Engineer: How does a nanobody hold a site that mixes greasy side chains with charges and exposed backbone? The target is a bacterial VOC domain-containing protein.

Target sequence: MIQRQIVQNAYVVNDVFQSALRMVDLIGAGPFFVLEHIALSECLYRGKQVHFDHTSAYGQCGPIMIELVQQNNDAPSAFRDMYAPGEEGLHHVASFVDDFDAEVARYAALGFEAANLATTTGGTRFAYIDTTSLLGHMVEFYEDDQGVRDFYAMVAAAAVDWDGSDPVRVLG

Starting nanobody: QVQLQESGGGLVQPGGSLRLSCAASGDTSSIRLRGWYRQSPGKQRELVATINLLIEFDHVYSVKGRFTISRENAKNAWYLQMNSLKPEDTGVYYCHAFLGAFGFSWGQGTQVTVSS

Predicted structure:
């Protein structure tokens, strides 16, 4: 049995800055790191190439990283499958996988197709699998690589003994 | 691609000071966050400090009050000033650069040893 640790909960939000501050106040998550207009070398929505433009904020809360996703354009996406512009809510939980293509195929064989398949300009692949009919939310996984692991570790390290100062940190 | 090289490590007595330097070369305009990590014997790597050039803001996560981070943009370099060193500061110090899109570049590490 291959078991995967859930390492992230993610929300669709209207404004990552306001939502990050609310998460700090509500559950003590943070500090949040903001990546604006995250660069993708490829992004497919249900098999069709799209130009998806999003900004995300990432902040640790205990063992789980919180991601806040703001879609900047009107492209079709896994996020707009669940939330119209102006709506907010829980979108996915995430894990790392060793064999990315096999996991995509495994979900497809179970009847759960990818809503998005994407690759960052750094070469990290990730997928949003439409499990909403069963789980009420989607499942994300990243192809396990050192870069994405290092990013998760940096976000987690910043939260250790954090005093609440500078809660939202823009990285561009 | 971005390449990083540390210098300034070595052996120092307790209470002493050391200044580590990180020199960056290559596509340095792509760097979004600069910083330092350390790894003490038998422990996991820990974040020491970062400096964010976009908002001109620095953070010191470990060893507050004794360590400071600074930068020299003209040389694509940043520094960790370590004061009042203690034996528990012994370890390998790594500079790092975050490049966005889950990309990082790491130096090879420089040994810092604090002992009498």
């Amino acid at each position: 049995m291959i078991q995967r640790q859930i390492v992230q909960n993610a929300y669709v939000v209207n404004d990552v800055f306001q939502s990050a501050l609310r998460m700090v106040d509500l559950i003590g998550a943070g500090p949040f790191f903001v990546l604006e207009h995250i660069a993708l070398s490829e992004c497919l929505y249900r098999g069709k190439q799209v130009h998806f433009d999003h900004t995300s904020a990432y902040g640790q809360c205990g063992p789980i990283m919180i991601e806040l996703v703001q879609q900047n354009n009107d492209a079709p996406s896994a996020f707009r499958d669940m939330y119209a512009p102006g709506e907010e809510g829980l979108h996915h939980v995430a894990s790392f996988v060793d064999d990315f293509d096999a996991e995509v195929a495994r979900y497809a064989a179970l009847g759960f197709e990818a809503a998005n398949l994407a690759t960052t300009t750094g070469g990290t692949r990730f997928a949003y699998i439409d499990t909403t009919s069963l789980l009420g939310h989607m499942v994300e996984f990243y192809e396990d690589d050192q870069g994405v692991r290092d990013f998760y570790a940096m976000v987690a390290a910043a939260a250790v003994d954090w005093d609440g100062s500078d809660p939202v940190r823009v990285l561009g | 691609q971005v390449q990083l090289q540390e210098s300034g490590g070595g052996l120092v007595q307790p209470g002493g000071s050391l200044r580590l330097s990180c020199a960056a070369s290559g596509d340095t305009s792509s760097i979004r966050l600069r910083g330092w990590y350390r790894q003490s014997p038998g422990k996991q790597r820990e974040l020491v400090a970062t400096i964010n050039l976009l908002i001109e803001f620095d953070h010191v996560y470990s060893v507050k009050g004794r360590f400071t981070i600074s930068r020299e943009n003209a040389k694509n370099a940043w520094y960790l000033q370590m004061n009042s060193l203690k034996p528990e500061d012994t370890g390998v110090y790594y500079c790092h650069a975050f490049l966005g899109a889950f990309g990082f570049s790491w130096g090879q590490g420089t040994q810092v040893t604090v002992s009498s």

Analyst: It has to cover nonpolar surface without stranding polar groups. All structures and binding changes here are computed, not measured. Initially, CDR3 phenylalanines gather around target Phe151, while CDR1 and CDR2 meet the target's tail, Asp166 to Gly172. Numbering is sequential along each chain, and residues are the binder's unless marked as the target's.

Engineer: Could Arg32His, Leu54Phe and Phe57Ile cost the binder some grip?

Analyst: Yes, the predicted grip loosens greatly. Originally, CDR1's Arg32 hydrogen-bonds to the target's Gly172 backbone, while CDR2's Leu54 and Phe57 lie along the tail. The variant has no reliable placement, so the cause is unclear.

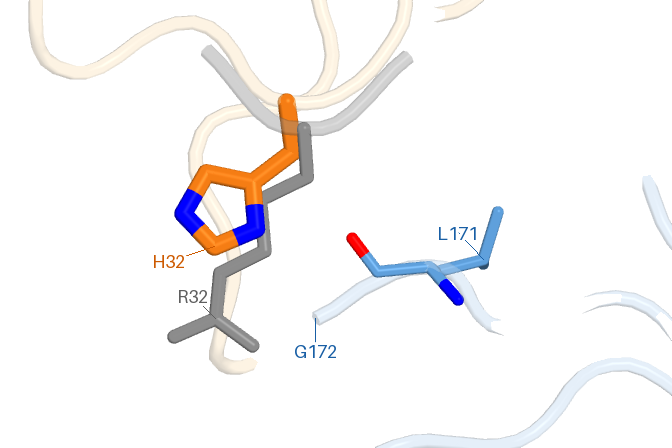
Arg32His beside target Leu171 and Gly172, with the old side chain gray, the new orange and target residues blue. Throughout, dashed lines are the polar contacts of just the one model drawn; a bond that most other predictions lack is treated as absent in the text.

Engineer: Would Phe57Tyr, Phe98Met and Phe104Gln disrupt binding?

Analyst: Yes, predicted binding is badly disrupted. Two CDR3 rings that cover target Phe151 disappear, possibly costing nonpolar packing, though the new arrangement is uncertain.

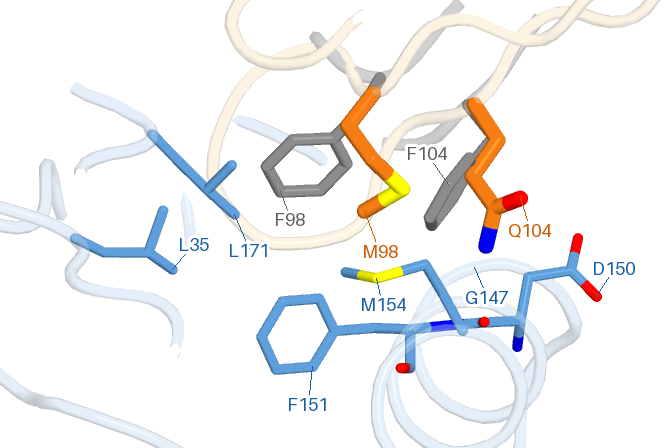
Phe104Gln and Phe98Met near target Leu35, Phe151 and Met154.

Engineer: Does Arg32Tyr alone make a weaker binder?

Analyst: Yes, far weaker in the prediction, with no dependable binding geometry. A rigid ring may be unable to copy arginine's reach past target Leu171 to the Gly172 backbone.

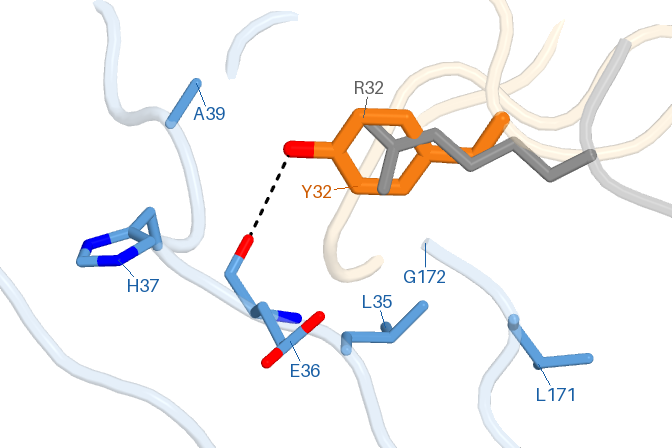
Arg32Tyr near target Leu35, Leu171 and Gly172.

Engineer: Could Arg32Lys, Phe98Leu and Gly103Asp loosen the grip?

Analyst: No, the modelled grip tightens, and all three carry forward. Lys32, flexible and positive like arginine, preserves its contacts. Leu98 keeps target Phe151 but releases target Leu35 and Leu171, while Asp103 adds a CDR3 contact with target Gly122. No substitution can take individual credit.

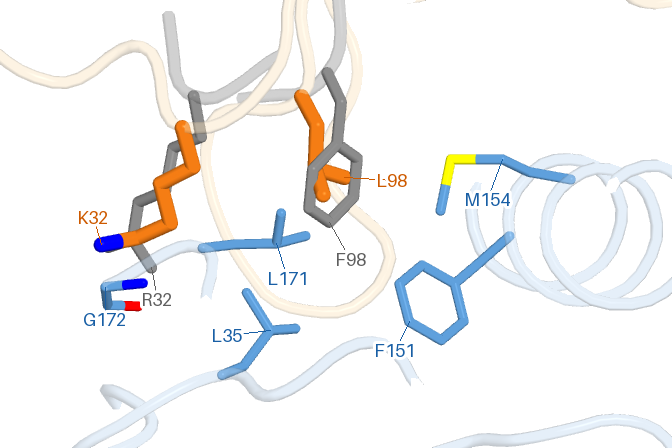
Phe98Leu and Arg32Lys near target Phe151, Leu171 and Gly172.

Engineer: Would adding Asn52Phe disrupt binding?

Analyst: Yes, severely, by prediction. In CDR2, Asn52 only grazes the tail. The ring rests against target Arg169 and Leu171, but Leu54, Ile55 and Tyr61 lose contacts, suggesting that its bulk displaces neighbours.

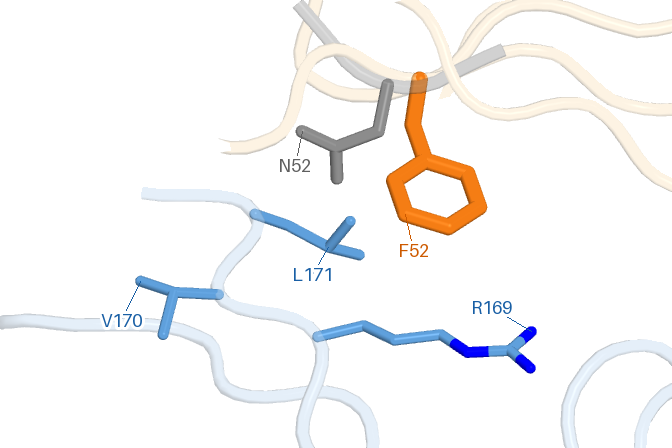
Asn52Phe beside target Arg169, Val170 and Leu171.

Engineer: I wonder whether Asn52Lys, Leu54Phe and Leu98His weaken the binder.

Analyst: Yes, it is predicted to be much weaker, and cannot be placed confidently. Polar histidine may suit target Phe151 poorly, and lysine may repel target Arg169.

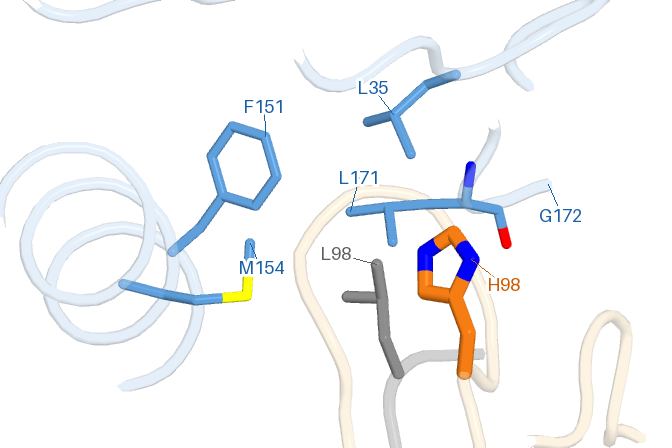
Leu98His near target Phe151, Met154 and Leu171.

Engineer: Could Leu54Phe, His59Arg and Asp103His cost some grip?

Analyst: No, the computed grip stays about the same, so none is kept. His103 gains hydrogen bonds to target Thr121 and Gly122. Arg59 trades hydrogen bonds with target Asp166 and Arg169 for one with target Ser165, and brings like charge near that arginine. Phe54 only brushes target Leu171. Gains and losses may cancel.

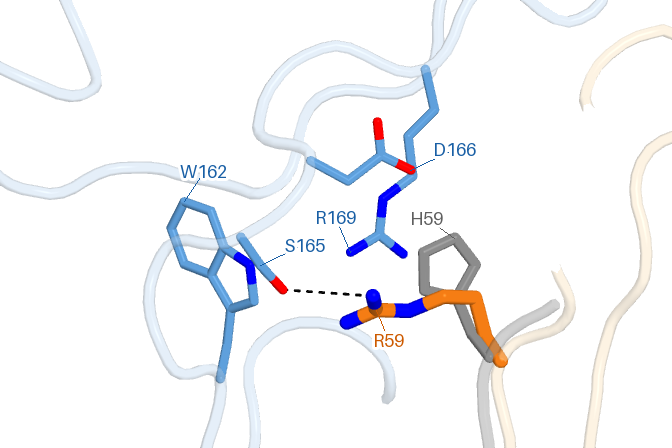
His59Arg near target Ser165, Asp166 and Arg169.

Engineer: Would Leu33Phe, Gly100Lys and Phe104Thr disrupt binding?

Analyst: Yes, predicted binding falls sharply, leaving no trustworthy structure. Leu33 and Phe104 both rest on target Met154 beforehand, while Gly100 has no steady partner. Reshaping that nonpolar cover may be the trouble.

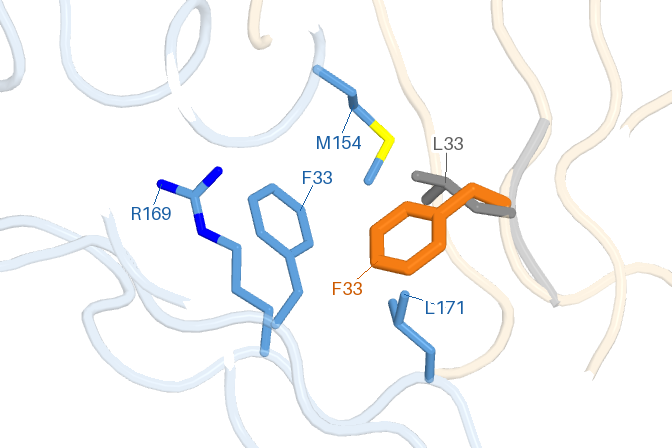
Leu33Phe, overlaid on the earlier design's pose, near target Phe33 and Met154.

Engineer: Does Phe57Tyr alone make a weaker binder?

Analyst: Not weaker; stronger, in fact, by prediction, and it joins the best design so far. Either ring lies against target Asp166, and Leu54 loses target Leu171, so the contacts don't explain the gain. A hydroxyl may suit this polar edge.

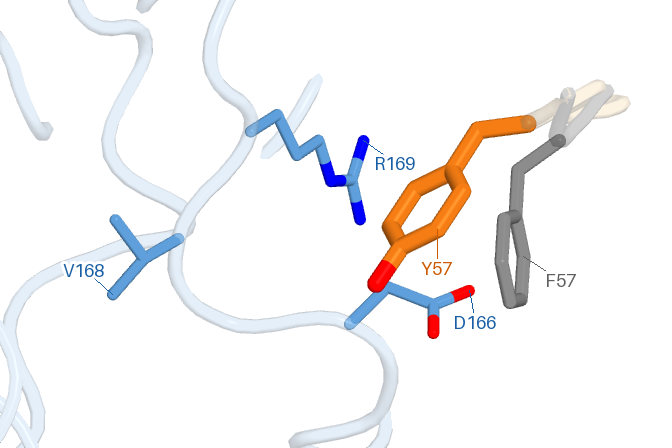
Phe57Tyr beside target Asp166 and Arg169.

Engineer: Could Leu33Glu loosen the grip?

Analyst: Yes, the expected grip loosens greatly. Glutamate scarcely reaches target Met154, which leucine covers, and hydrogen bonds to target Val170 and Arg169 vanish elsewhere. This greasy patch probably cannot compensate a carboxylate for shedding water.

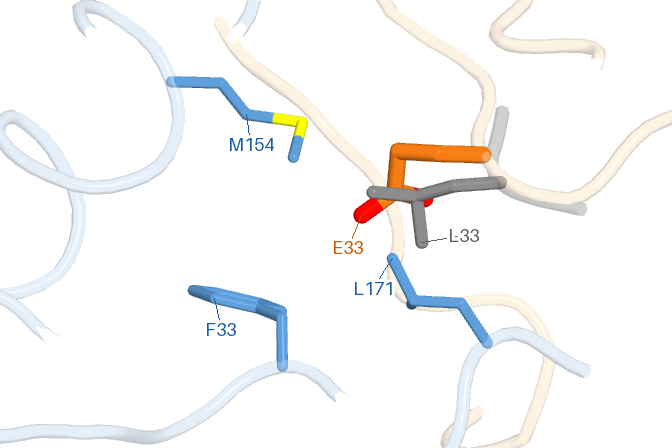
Leu33Glu near target Phe33, Met154 and Leu171.

Engineer: Would Leu54Val, Tyr57Asn and Phe104Met disrupt binding?

Analyst: Yes, modelled binding suffers heavily. The shorter Val54 hardly meets target Val170, Asn57 lets go of target Asp166, and Met104 misses target Phe151. Packing seems to thin across the site.

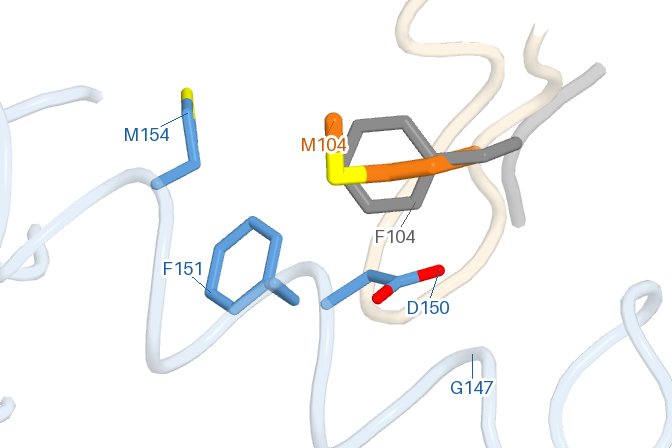
Phe104Met near target Asp150, Phe151 and Met154.

Engineer: I wonder whether Leu54Met, Leu98His and Asp103Ile weaken it.

Analyst: Yes, greatly, the prediction says. The old residues touch target Val170, Phe151 and Gly122 respectively; the new contacts are uncertain. His98 is again a suspect, though never isolated.

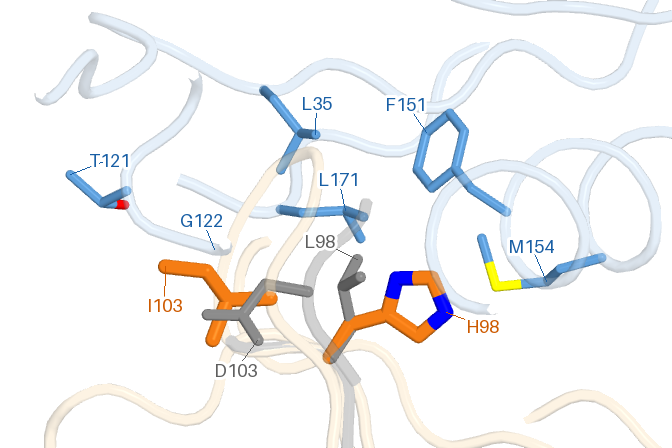
Leu98His and Asp103Ile, overlaid on the earlier design's pose, near target Phe151 and Gly122.

Engineer: Could Asn52Ile, Leu53Lys, Asp58Ile and Ala101Leu cost some grip?

Analyst: No, the predicted grip tightens, and this step carries forward. Where CDR3's alanine hardly reaches, Leu101 fills a pocket of target Leu35, Ile38, Tyr58, Thr120 and Phe151. Ile52 exchanges a hydrogen bond to the target's Val170 backbone for packing against target Phe33, Arg169 and Leu171, perhaps fitting where phenylalanine is too bulky. Lys53 reaches target Gly172, and Ile58 has no steady partner. Added nonpolar burial plausibly outweighs contacts lost by Leu54 and His59.

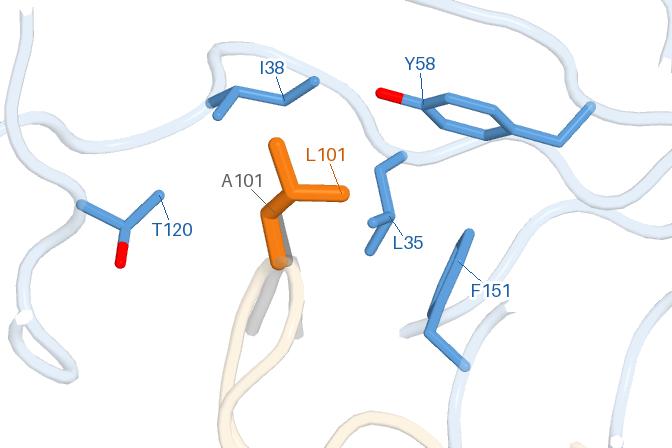
Ala101Leu among target Leu35, Ile38, Tyr58, Thr120 and Phe151.

Engineer: Would Lys32Arg, Tyr57Arg, Leu101Phe and Phe102Trp disrupt binding?

Analyst: Yes, computed binding drops steeply, despite Arg57's salt bridge to target Asp166 and Trp102's added reach to target Phe126. Position 101 loses target Phe151, and Leu33 and Ile52 leave target Phe33. The larger rings may shift how the binder sits.

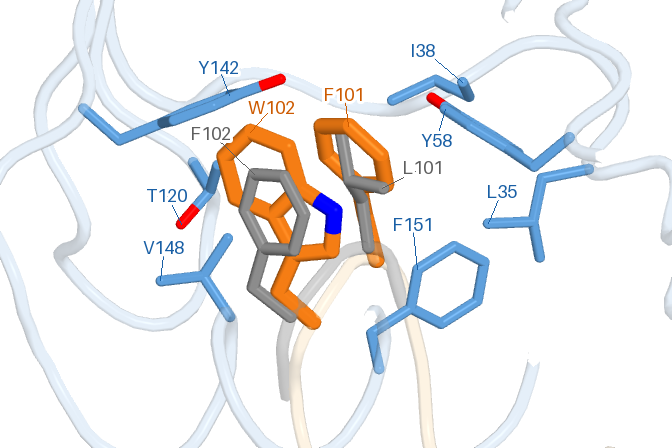
Phe102Trp and Leu101Phe near target Tyr58, Tyr142 and Phe151.

Engineer: Do Tyr57Thr, Phe102Ile and Phe104Leu make a weaker binder?

Analyst: Yes, a weaker one, as modelled. Ile102 retains the ring's partners, but Leu104 loses target Phe151 and Met154, and Thr57 loses target Asp166. New hydrogen bonds apparently fail to repay that packing.

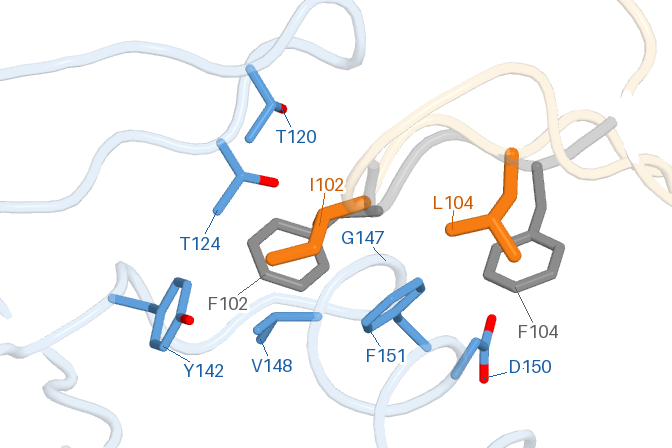
Phe102Ile and Phe104Leu near target Tyr142, Phe151 and Met154.

Engineer: Could Leu98Arg, Leu101Ala, Phe102Tyr and Asp103Glu loosen the grip?

Analyst: Yes, the predicted grip is far looser, with no convincing placement. Putting charge beside target Phe151 and emptying Leu101's pocket are both plausible causes.

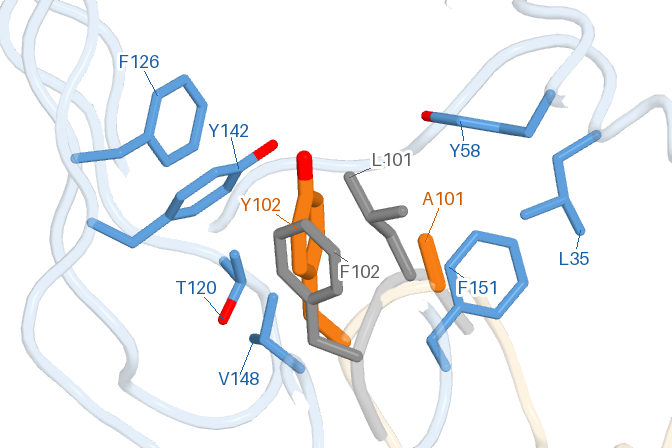
Phe102Tyr and Leu101Ala near target Tyr58, Tyr142 and Phe151.

Engineer: Would Lys32His, Leu33Ile, Leu101Tyr and Phe104Asn disrupt binding?

Analyst: Yes, severely, in the model. His32 loses the backbone hydrogen bond to target Gly172, and Ile33 loses target Phe33. Tyr101 and Asn104 hydrogen-bond to target Tyr58 and Gly147 respectively, but both abandon target Phe151, probably a poor exchange.

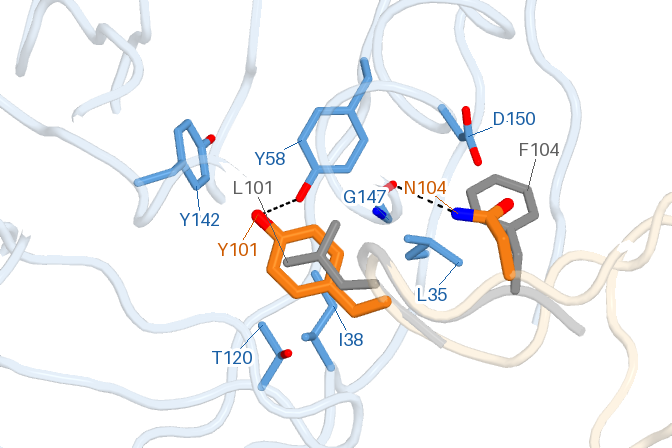
Leu101Tyr and Phe104Asn near target Tyr58, Gly147 and Asp150.

Engineer: I wonder whether Lys53Thr, Asp103Thr and Phe104Lys weaken it.

Analyst: Yes, it is expected to be far weaker, and its position is unresolved. Contacts with target Gly172 and Gly122 are at stake. Lysine could conceivably pair with target Asp150, but seems poor cover for target Phe151 and Met154.

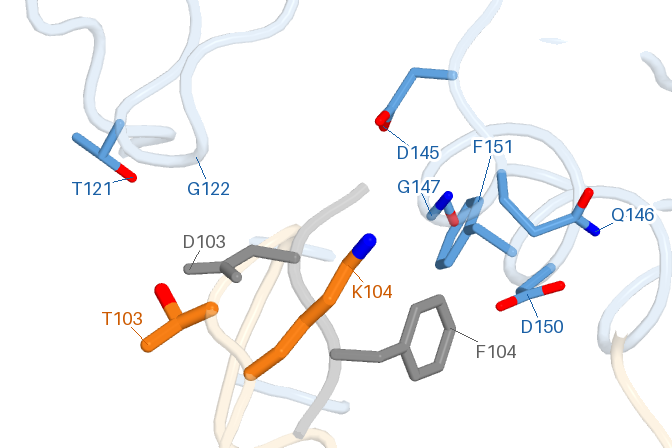
Phe104Lys and Asp103Thr near target Gly122, Asp150 and Phe151.

Engineer: Which design is best overall?

Analyst: The one combining Arg32Lys, Asn52Ile, Leu53Lys, Phe57Tyr, Asp58Ile, Phe98Leu, Ala101Leu and Gly103Asp. Its predicted binding is far better than the start's, with a confidently modelled interface.

Final sequence: QVQLQESGGGLVQPGGSLRLSCAASGDTSSIKLRGWYRQSPGKQRELVATIIKLIEYIHVYSVKGRFTISRENAKNAWYLQMNSLKPEDTGVYYCHALLGLFDFSWGQGTQVTVSS

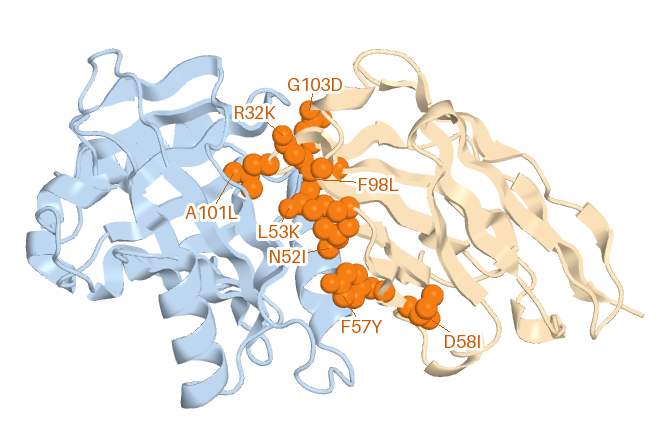
The whole final complex, target pale blue and binder pale orange, with side chains that differ from the start as orange spheres.

Engineer: What does this target want from a binder?

Analyst: The predictions favor a fitted nonpolar cluster around target Phe151: Leu98, Leu101, Phe102 and Phe104, with Asp103 alongside at target Gly122. Every replacement of Phe104 accompanies a loss, though always with other substitutions. They also favor medium-sized aliphatic residues at 33 and 52 against target Phe33 and Leu171, a flexible positive residue at 32 by the target's terminus, and tyrosine at 57 against target Asp166.

Single substitutions argue against bulky rings at 32 and 52 and negative charge at 33. Combined ones caution against polar residues at 98 or 104 and enlarging 101 and 102 together. Extra hydrogen bonds or a salt bridge do not appear to make up for lost packing around target Phe151.